# Nanobody designs against an archaeal ribosomal subunit interface protein

Target, a ribosomal subunit interface protein from Archaea (possibly a single domain): MPEEPLNDTLELGGSIVLSGFRAIDGASMVILKKVIGNYVKKMSERAEKFEQLALTVKSVHENENSKKFELNAKLVDNGKVFNSEFVDKNIFVAVDSALKKLESERFK

Starting nanobody, numbered sequentially rather than by an antibody scheme: EVQLVESGGGLVQPGGSLTLSCAASGFTVSRVVMAWYRQAPGKKRELVAGVFSSGSTVYMDSVKGRFTISRDNAKNSVYLQMNSLRAEDTAVYYCAAALSGDDGFGFSYWGQGTLVTVSS

A model of the two together, with the target as the first chain:
Amino acid sequence: MPEEPLNDTLELGGSIVLSGFRAIDGASMVILKKVIGNYVKKMSERAEKFEQLALTVKSVHENENSKKFELNAKLVDNGKVFNSEFVDKNIFVAVDSALKKLESERFK
Amino acid sequence: EVQLVESGGGLVQPGGSLTLSCAASGFTVSRVVMAWYRQAPGKKRELVAGVFSSGSTVYMDSVKGRFTISRDNAKNSVYLQMNSLRAEDTAVYYCAAALSGDDGFGFSYWGQGTLVTVSS
């Protein structure tokens, strides 16, 4: 029986998959989608065959006054898989840094 | 203590230009996301432009090509250059900073706003 699984997966343009972003407020998501798109454009121009970018976020509460975002990023380029991860209290820093690290990992 | 102080708003004719400034204190603008939002009467506050620590910039579609966000790290300030202004750009413009996700809402710090009026 399908329990409505949390629909935590969002596709942007068919090749970008976001998971776990449901808890992020709409105003933040507007900015995040734009920066993710910018990274995808840059990586697509350099990739051999850009197939997918997947981002997964988890929130970790260290205490009542602190939480962190664990970002896992995956790039699939011509069947080859590249990964990065980054953790930060600031979701924007976490996303930007994970993508920057992923870009560096692929295009050394 | 975190403070954001906007300036540069005013009355301008359609097609004109203005530069908004945001002087920040209590944090380093280059280490966070800085953004400009605006709110027209009776409307929701909306993103205008943002600049990330990496230097990446984002813009709402209706201002792309007309507005430019920039950052001066030496002055710890952020600017919004607004060109080709239209009546629909009339709004109070707010500088905002996203220092931490502790509150879960993204942008935790806001200036008091500066009014831009574009009269036809």

Every structure and binding effect described here was computed, not measured.

## Design 1

Evaluated Y59R+G101R+D102L against the starting nanobody. Predicted verdict: a large loss. The backbone of binder Y59 had hydrogen-bonded to target K34, while G101 and D102 in CDR3 had grazed target K89. The variant could not be placed reliably, perhaps because it brought extra positive charge toward these lysines.

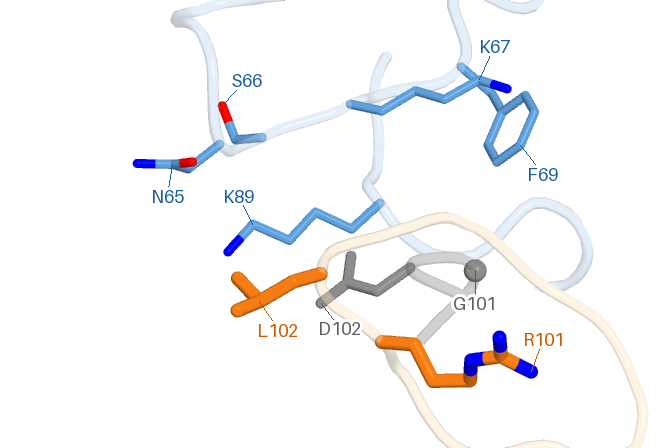
D102L and G101R with target N65, S66, K67, F69 and K89; old side chains are gray, new ones orange and target residues blue. Dashes in these pictures mark polar contacts in a single prediction; the discussion ignores those that don't recur across predictions.

## Design 2

The takeaway for G101L+G106Y+F107W: predicted binding deteriorated sharply. Binder F107 had rested against target F92, with G106 at its edge and G101 near target K89. No dependable complex emerged, so crowding by the larger side chains was only a possible explanation.

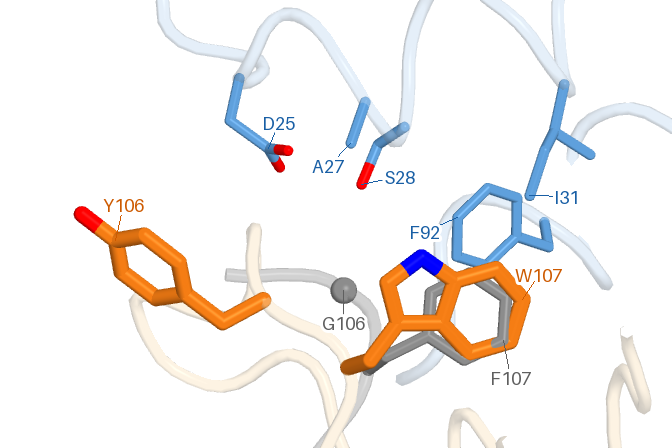
G106Y and F107W with target D25, A27, S28, I31 and F92.

## Design 3

Predicted affinity for A98W+S100H+G106L: severely compromised. Binder A98 and G106 had both skimmed target F92, while S100 had no stable partner. The binding mode became uncertain; again, there may have been too little room around F92.

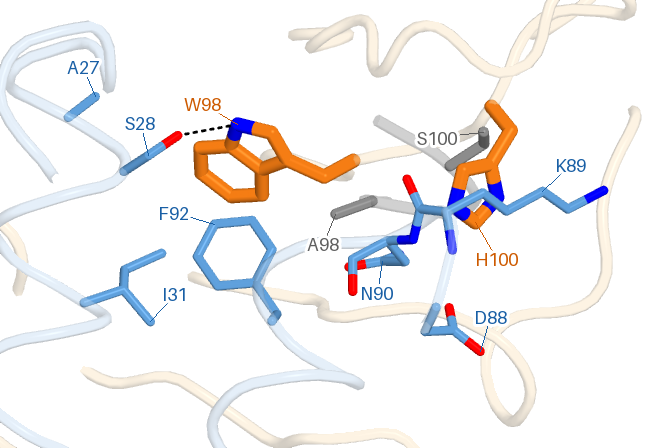
A98W and S100H with target residues including D88, N90 and F92.

## Design 4

The S56V+F105Q variant was expected to bind more tightly than the start, and became the running best. Binder S56 had only brushed target V35, whereas V56 nestled against target N38 and Y39. Binder F105 had scarcely reached target D25; Q105 hydrogen-bonded to the backbones of target A23 and D25, lay against I24 and I91, and bonded through its own backbone to S28.

Binder D102 and G104 also gained backbone pairing with target N90 and K89, while binder S54 traded its hydrogen bond to target D96 for contact with K100. A glutamine amide plausibly suited the exposed loop backbone, though neither replacement was tested alone.

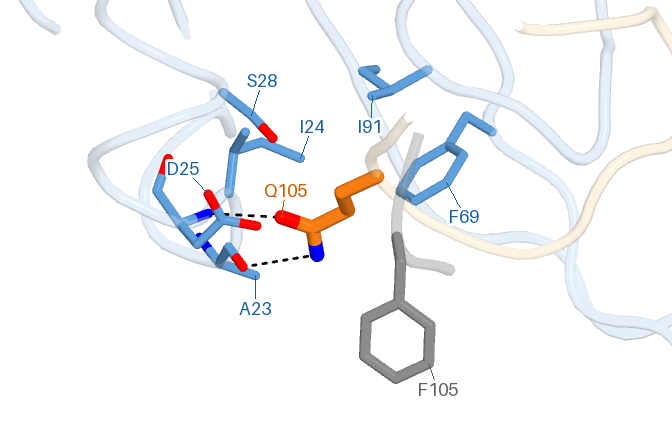
F105Q, with the old binder laid onto the new pose, beside target A23, I24, D25, S28, F69 and I91.

## Design 5

The modelled L99R variant engaged the target about as strongly as the running best did, and was not kept. Both leucine and arginine merely skirted target D88, N90 and V93, suggesting a tolerant, peripheral position.

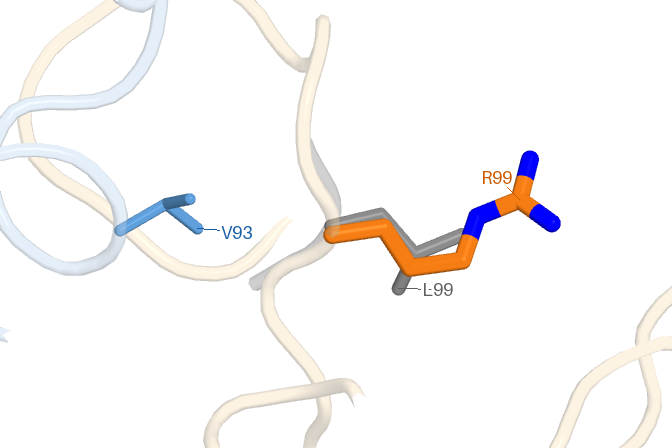
L99R with target V93.

## Design 6

Evaluated S53I+D103I+G106P. Computed verdict: a loss. Binder I53 gave up serine's side-chain hydrogen bond to target D96, kept the backbone one and leaned on target V93. I103 swapped faint contacts with target K89 and N90 for one with K67, and P106 added contact with target F92. Binder G101 and D102 lost their backbone bonds to target D88 and N90, so a distorted CDR3 may have outweighed the added packing.

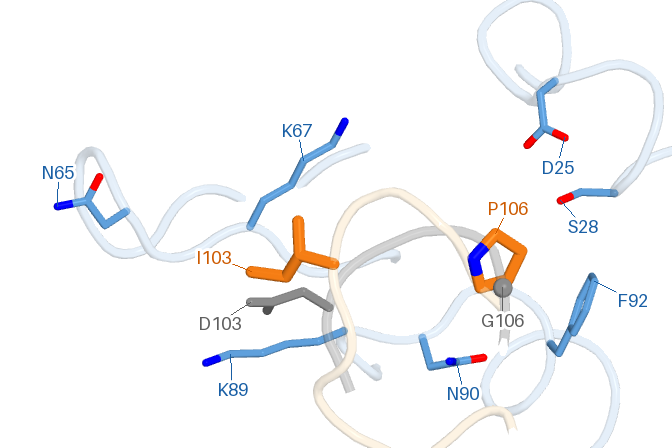
D103I and G106P with target residues including K67, K89, N90 and F92.

## Design 7

The takeaway for S53I+V58I+D103E: predicted binding held steady, and the running best stayed. Binder I53 made the same trade as before, I58 added target I31 to valine's contacts, and E103 hydrogen-bonded to the backbone of target K67. Binder S54 also bonded to target D96. The contacts did not explain the absence of a gain.

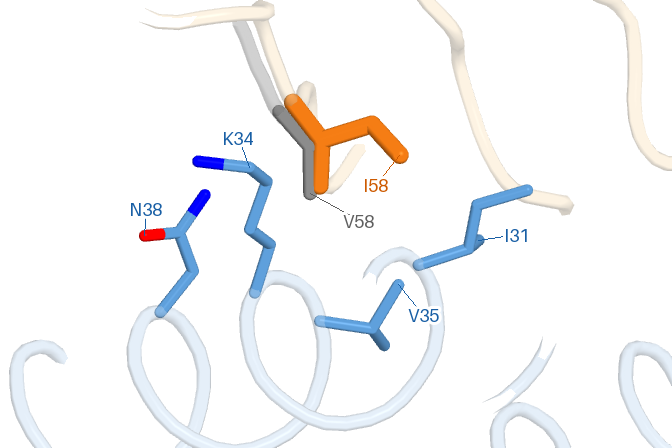
V58I with target I31, K34, V35 and N38.

## Design 8

Computed affinity for L99R+D103G+Q105F: compromised. Binder positions 99 and 103 kept their marginal contacts. F105 lay against target I24, F69 and I91 but lacked glutamine's hydrogen bonds to A23, D25 and S28. That loss seemed the likeliest cause, although glycine at 103 might also have loosened the loop.

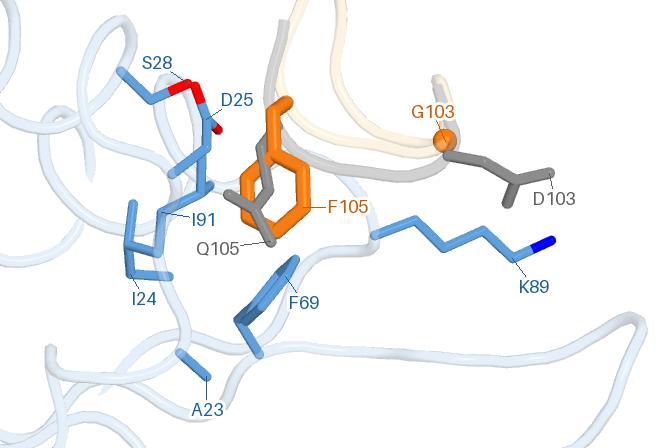
Q105F and D103G with target residues including A23, I24, D25, S28 and I91.

## Design 9

V58I alone was expected to tighten binding, and became the running best. The longer side chain kept valine's contacts with target K34 and V35 and extended to I31, probably fitting this largely nonpolar helix face more fully. Binder Y59 regained its backbone bond to target K34, while binder F52 lost contact with target I31. The other replacements in design 7 had apparently masked this benefit.

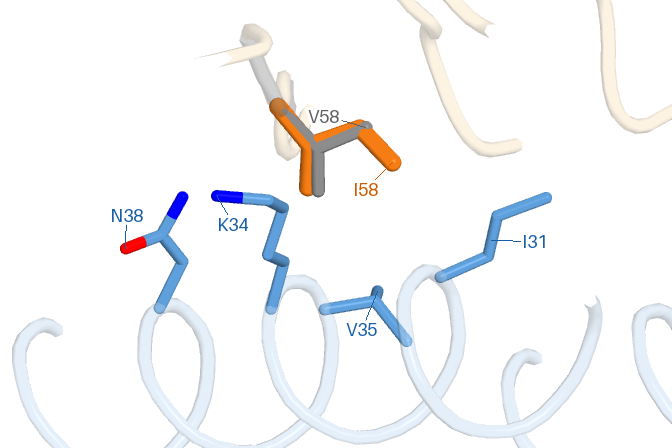
V58I beside target I31, K34, V35 and N38.

## Design 10

In the prediction, F52M+A98K+S100V engaged the target far less strongly than the running best did. Binder M52 still met target V35 and D96, and K98 engaged target N90 and F92, but the binder shifted. V100 lay against target K89 and N90, without serine's hydroxyl to bond to D88. Backbone bonds from binder G101 to target D88 and from binder Y59 to target K34 also vanished. No single replacement could be blamed.

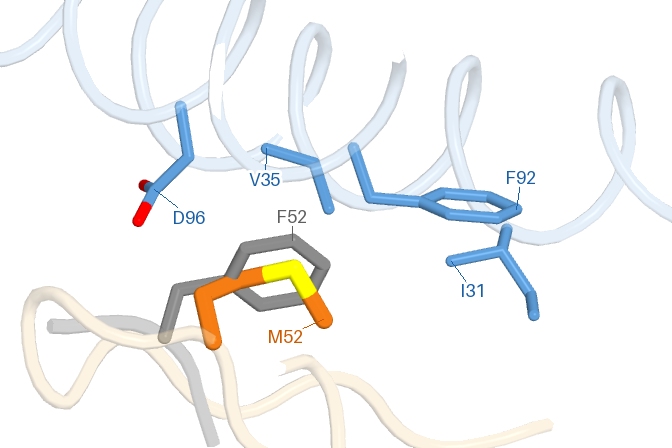
F52M with target I31, V35, F92 and D96.

## Design 11

Evaluated G101D+D103E. Predicted verdict: a loss. Binder G101 had bonded through its backbone to target D88, whereas D101 held no lasting contact, perhaps because the carboxylates repelled each other. Binder E103 settled against target S66 and K89 without the K67 bond seen in design 7.

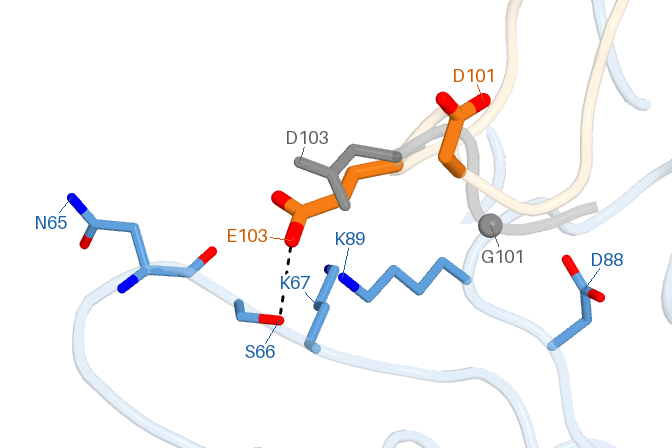
D103E and G101D with target N65, S66, K67, D88 and K89.

## Design 12

The takeaway for R31K+A98V+D103E: modelled binding improved, giving a new running best. Binder position 31 had no steady contact before or after. V98 turned alanine's glancing contacts with target N90 and V93 into close packing, although binder V33 lost its hold on target F92. E103, a methylene longer than aspartate, hydrogen-bonded to the backbone of target K67 and lay along K89. Either modest extension could have helped.

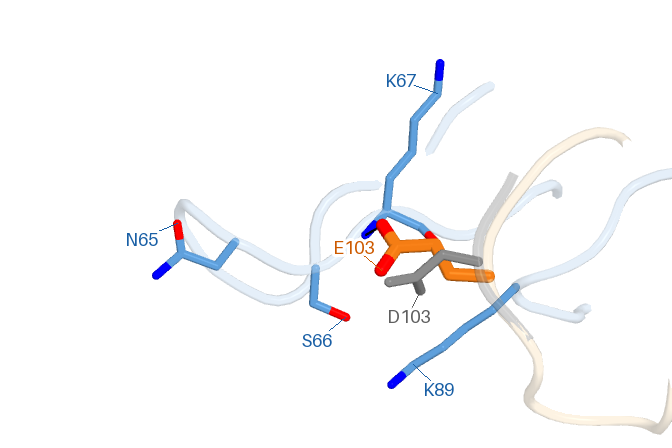
D103E with target N65, S66, K67 and K89.

## Design 13

Predicted affinity for V33I+L99R+S108A: essentially unaltered, so none was retained. Binder I33 pressed against target F92, V93 and D96, where valine had only grazed D96. R99 stayed peripheral and position 108 stayed unengaged. Binder E103 lost its bond to target K67, possibly cancelling the added packing.

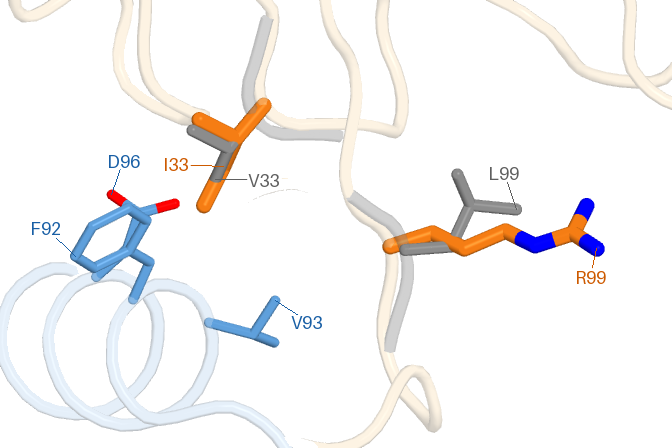
V33I and L99R with target F92, V93 and D96.

## Design 14

The V33I+S53I+L99R variant was expected to bind about as tightly as the running best, which stood. Binder I33 met target F92 and V93, I53 kept only the backbone bond to target D96, and R99 remained marginal. Binder F52 gained target I31 and F92, but S54 and V98 lost packing against target Y39 and V93, respectively, in what looked like an even exchange.

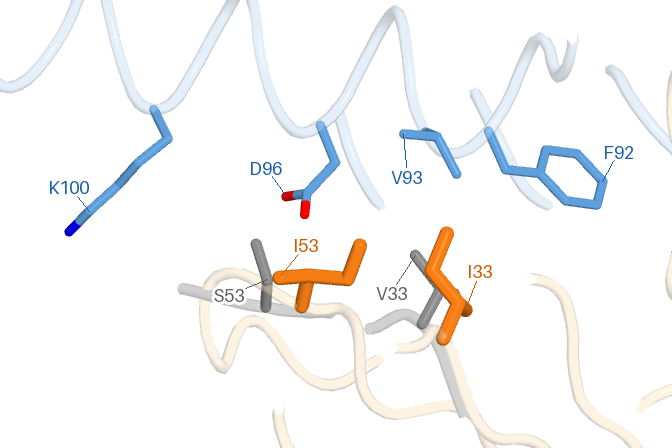
S53I and V33I with target F92, V93, D96 and K100.

## Design 15

As modelled, S54K+L99D+F107V engaged the target much less strongly than the running best did, and had no reliable placement. Binder S54 had hydrogen-bonded to target Y39 and touched K100, L99 had brushed target V93, and F107 had covered target F92. Repulsion between lysines or loss of the aromatic contact could each have contributed.

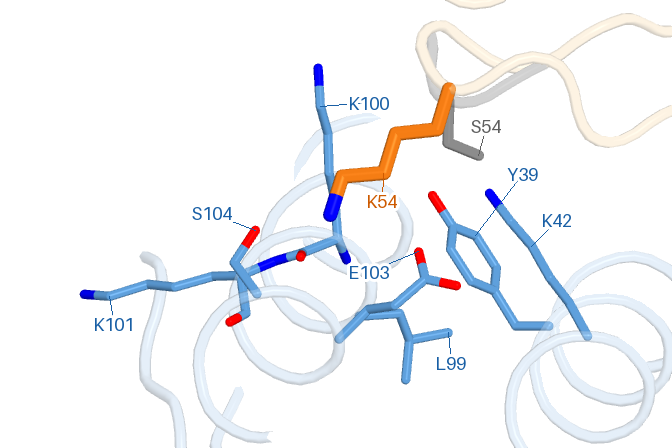
S54K, laid onto the earlier design's pose, with target residues including Y39, K42 and K100.

## Design 16

Evaluated S53I+T57I+L99R. Computed verdict: a gain, and a new running best. Binder I53 exchanged serine's side-chain bond to target D96 for packing against V93. I57 lost threonine's backbone bond to target N38, and R99 remained peripheral. The surrounding contacts changed as in design 14, including binder F52 reaching target I31 and F92. That design shared S53I+L99R, so T57I may have helped here or V33I hindered there; the contacts did not settle which.

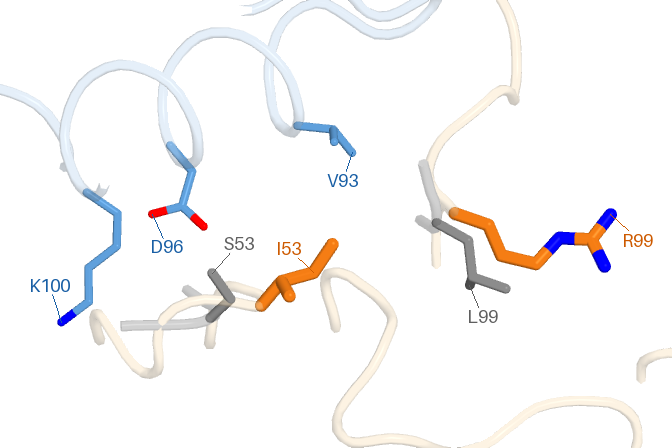
S53I and L99R with target V93, D96 and K100.

## Design 17

The takeaway for G104L+F107L: predicted binding deteriorated greatly. The backbone of binder G104 had bonded to target K89, N90 and I91. L104 instead lay against target F92, which L107 no longer held. The binder shifted, and its S100 and G101 lost their bonds to target D88. The close backbone approach may have required glycine.

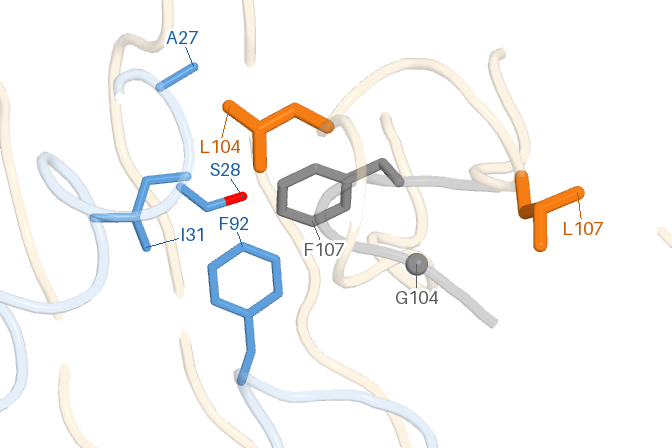
G104L and F107L, with the old binder laid onto the new pose, beside target A27, S28, I31 and F92.

## Design 18

Modelled affinity for F52K+D102A: severely compromised, with no trustworthy arrangement of the complex. Binder F52 had sat among target I31, V35, F92 and D96, and D102 had paired backbones with target N90. Burying lysine in that mostly hydrophobic patch was probably costly, though D102A was not ruled out.

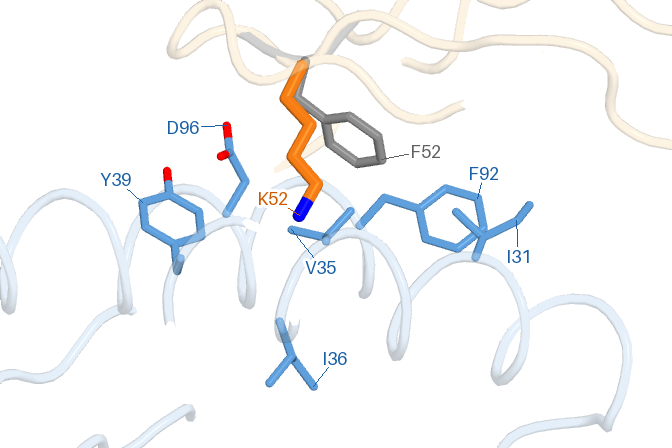
F52K, laid onto the earlier design's pose, with target residues including I31, V35, F92 and D96.

## Design 19

The S100P+G101I+G104T variant was expected to bind far more weakly than the running best. All three binder positions disengaged, giving up their hydrogen bonds along target D88 to I91. Binder D102, Y59 and M60 also lost links to target N90, K34 and V30, respectively. Proline and β-branched residues restrict the backbone and probably disfavored the bound shape of CDR3.

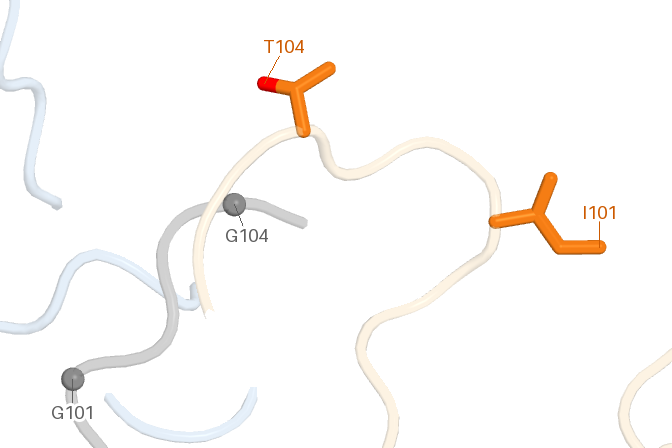
G104T and G101I, with the old binder laid onto the new pose and no target residue close enough to draw.

## The final design and what the target favored

Design 16 was the overall best, predicted to bind far better than the start through a confidently modelled interface. It carried R31K+S53I+S56V+T57I+V58I+A98V+L99R+D103E+F105Q.

Final sequence: EVQLVESGGGLVQPGGSLTLSCAASGFTVSKVVMAWYRQAPGKKRELVAGVFISGVIIYMDSVKGRFTISRDNAKNSVYLQMNSLRAEDTAVYYCAAVRSGDEGQGFSYWGQGTLVTVSS

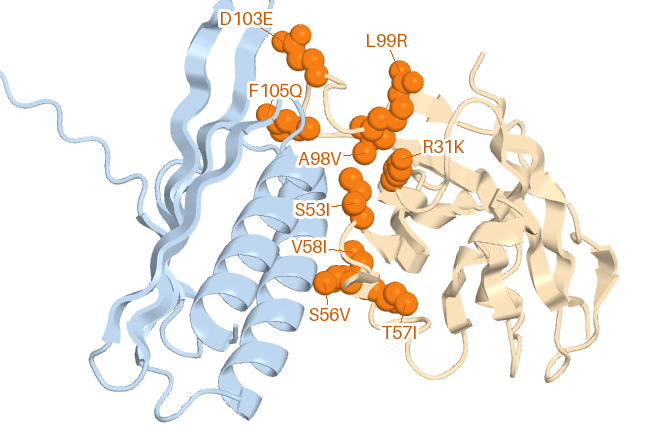
The final complex, with the target pale blue, the binder pale orange and side chains that differ from the start as orange spheres.

Against the target's helices, the predictions favored a largely hydrophobic CDR2: aromatic F52 among target I31, V35 and F92, flanked by aliphatic I53, V56 and I58. Only V58I showed a benefit in isolation. Small, polar binder S54 bonded to target Y39 and D96, while in the framework L47 and M60 added packing and D61 formed a salt bridge with target K34.

Along the target's loops, they favored hydrogen bonding from CDR3. Binder Q105 offered an amide to the backbone of target A23 and D25, and E103 reached target K67. Binder S100 and the backbones of G101, D102, G104 and G106 followed target D88 to I91, with compact V98 beside target N90 and aromatic F107 on target F92.

The predictions disfavored designs that put larger or more rigid residues at those glycines or S100, replaced phenylalanine at binder 52 or 107, or brought like charges together near target D88, K89 or K100. These cautions were inferred from combined replacements, so the cost of each individual change remained uncertain.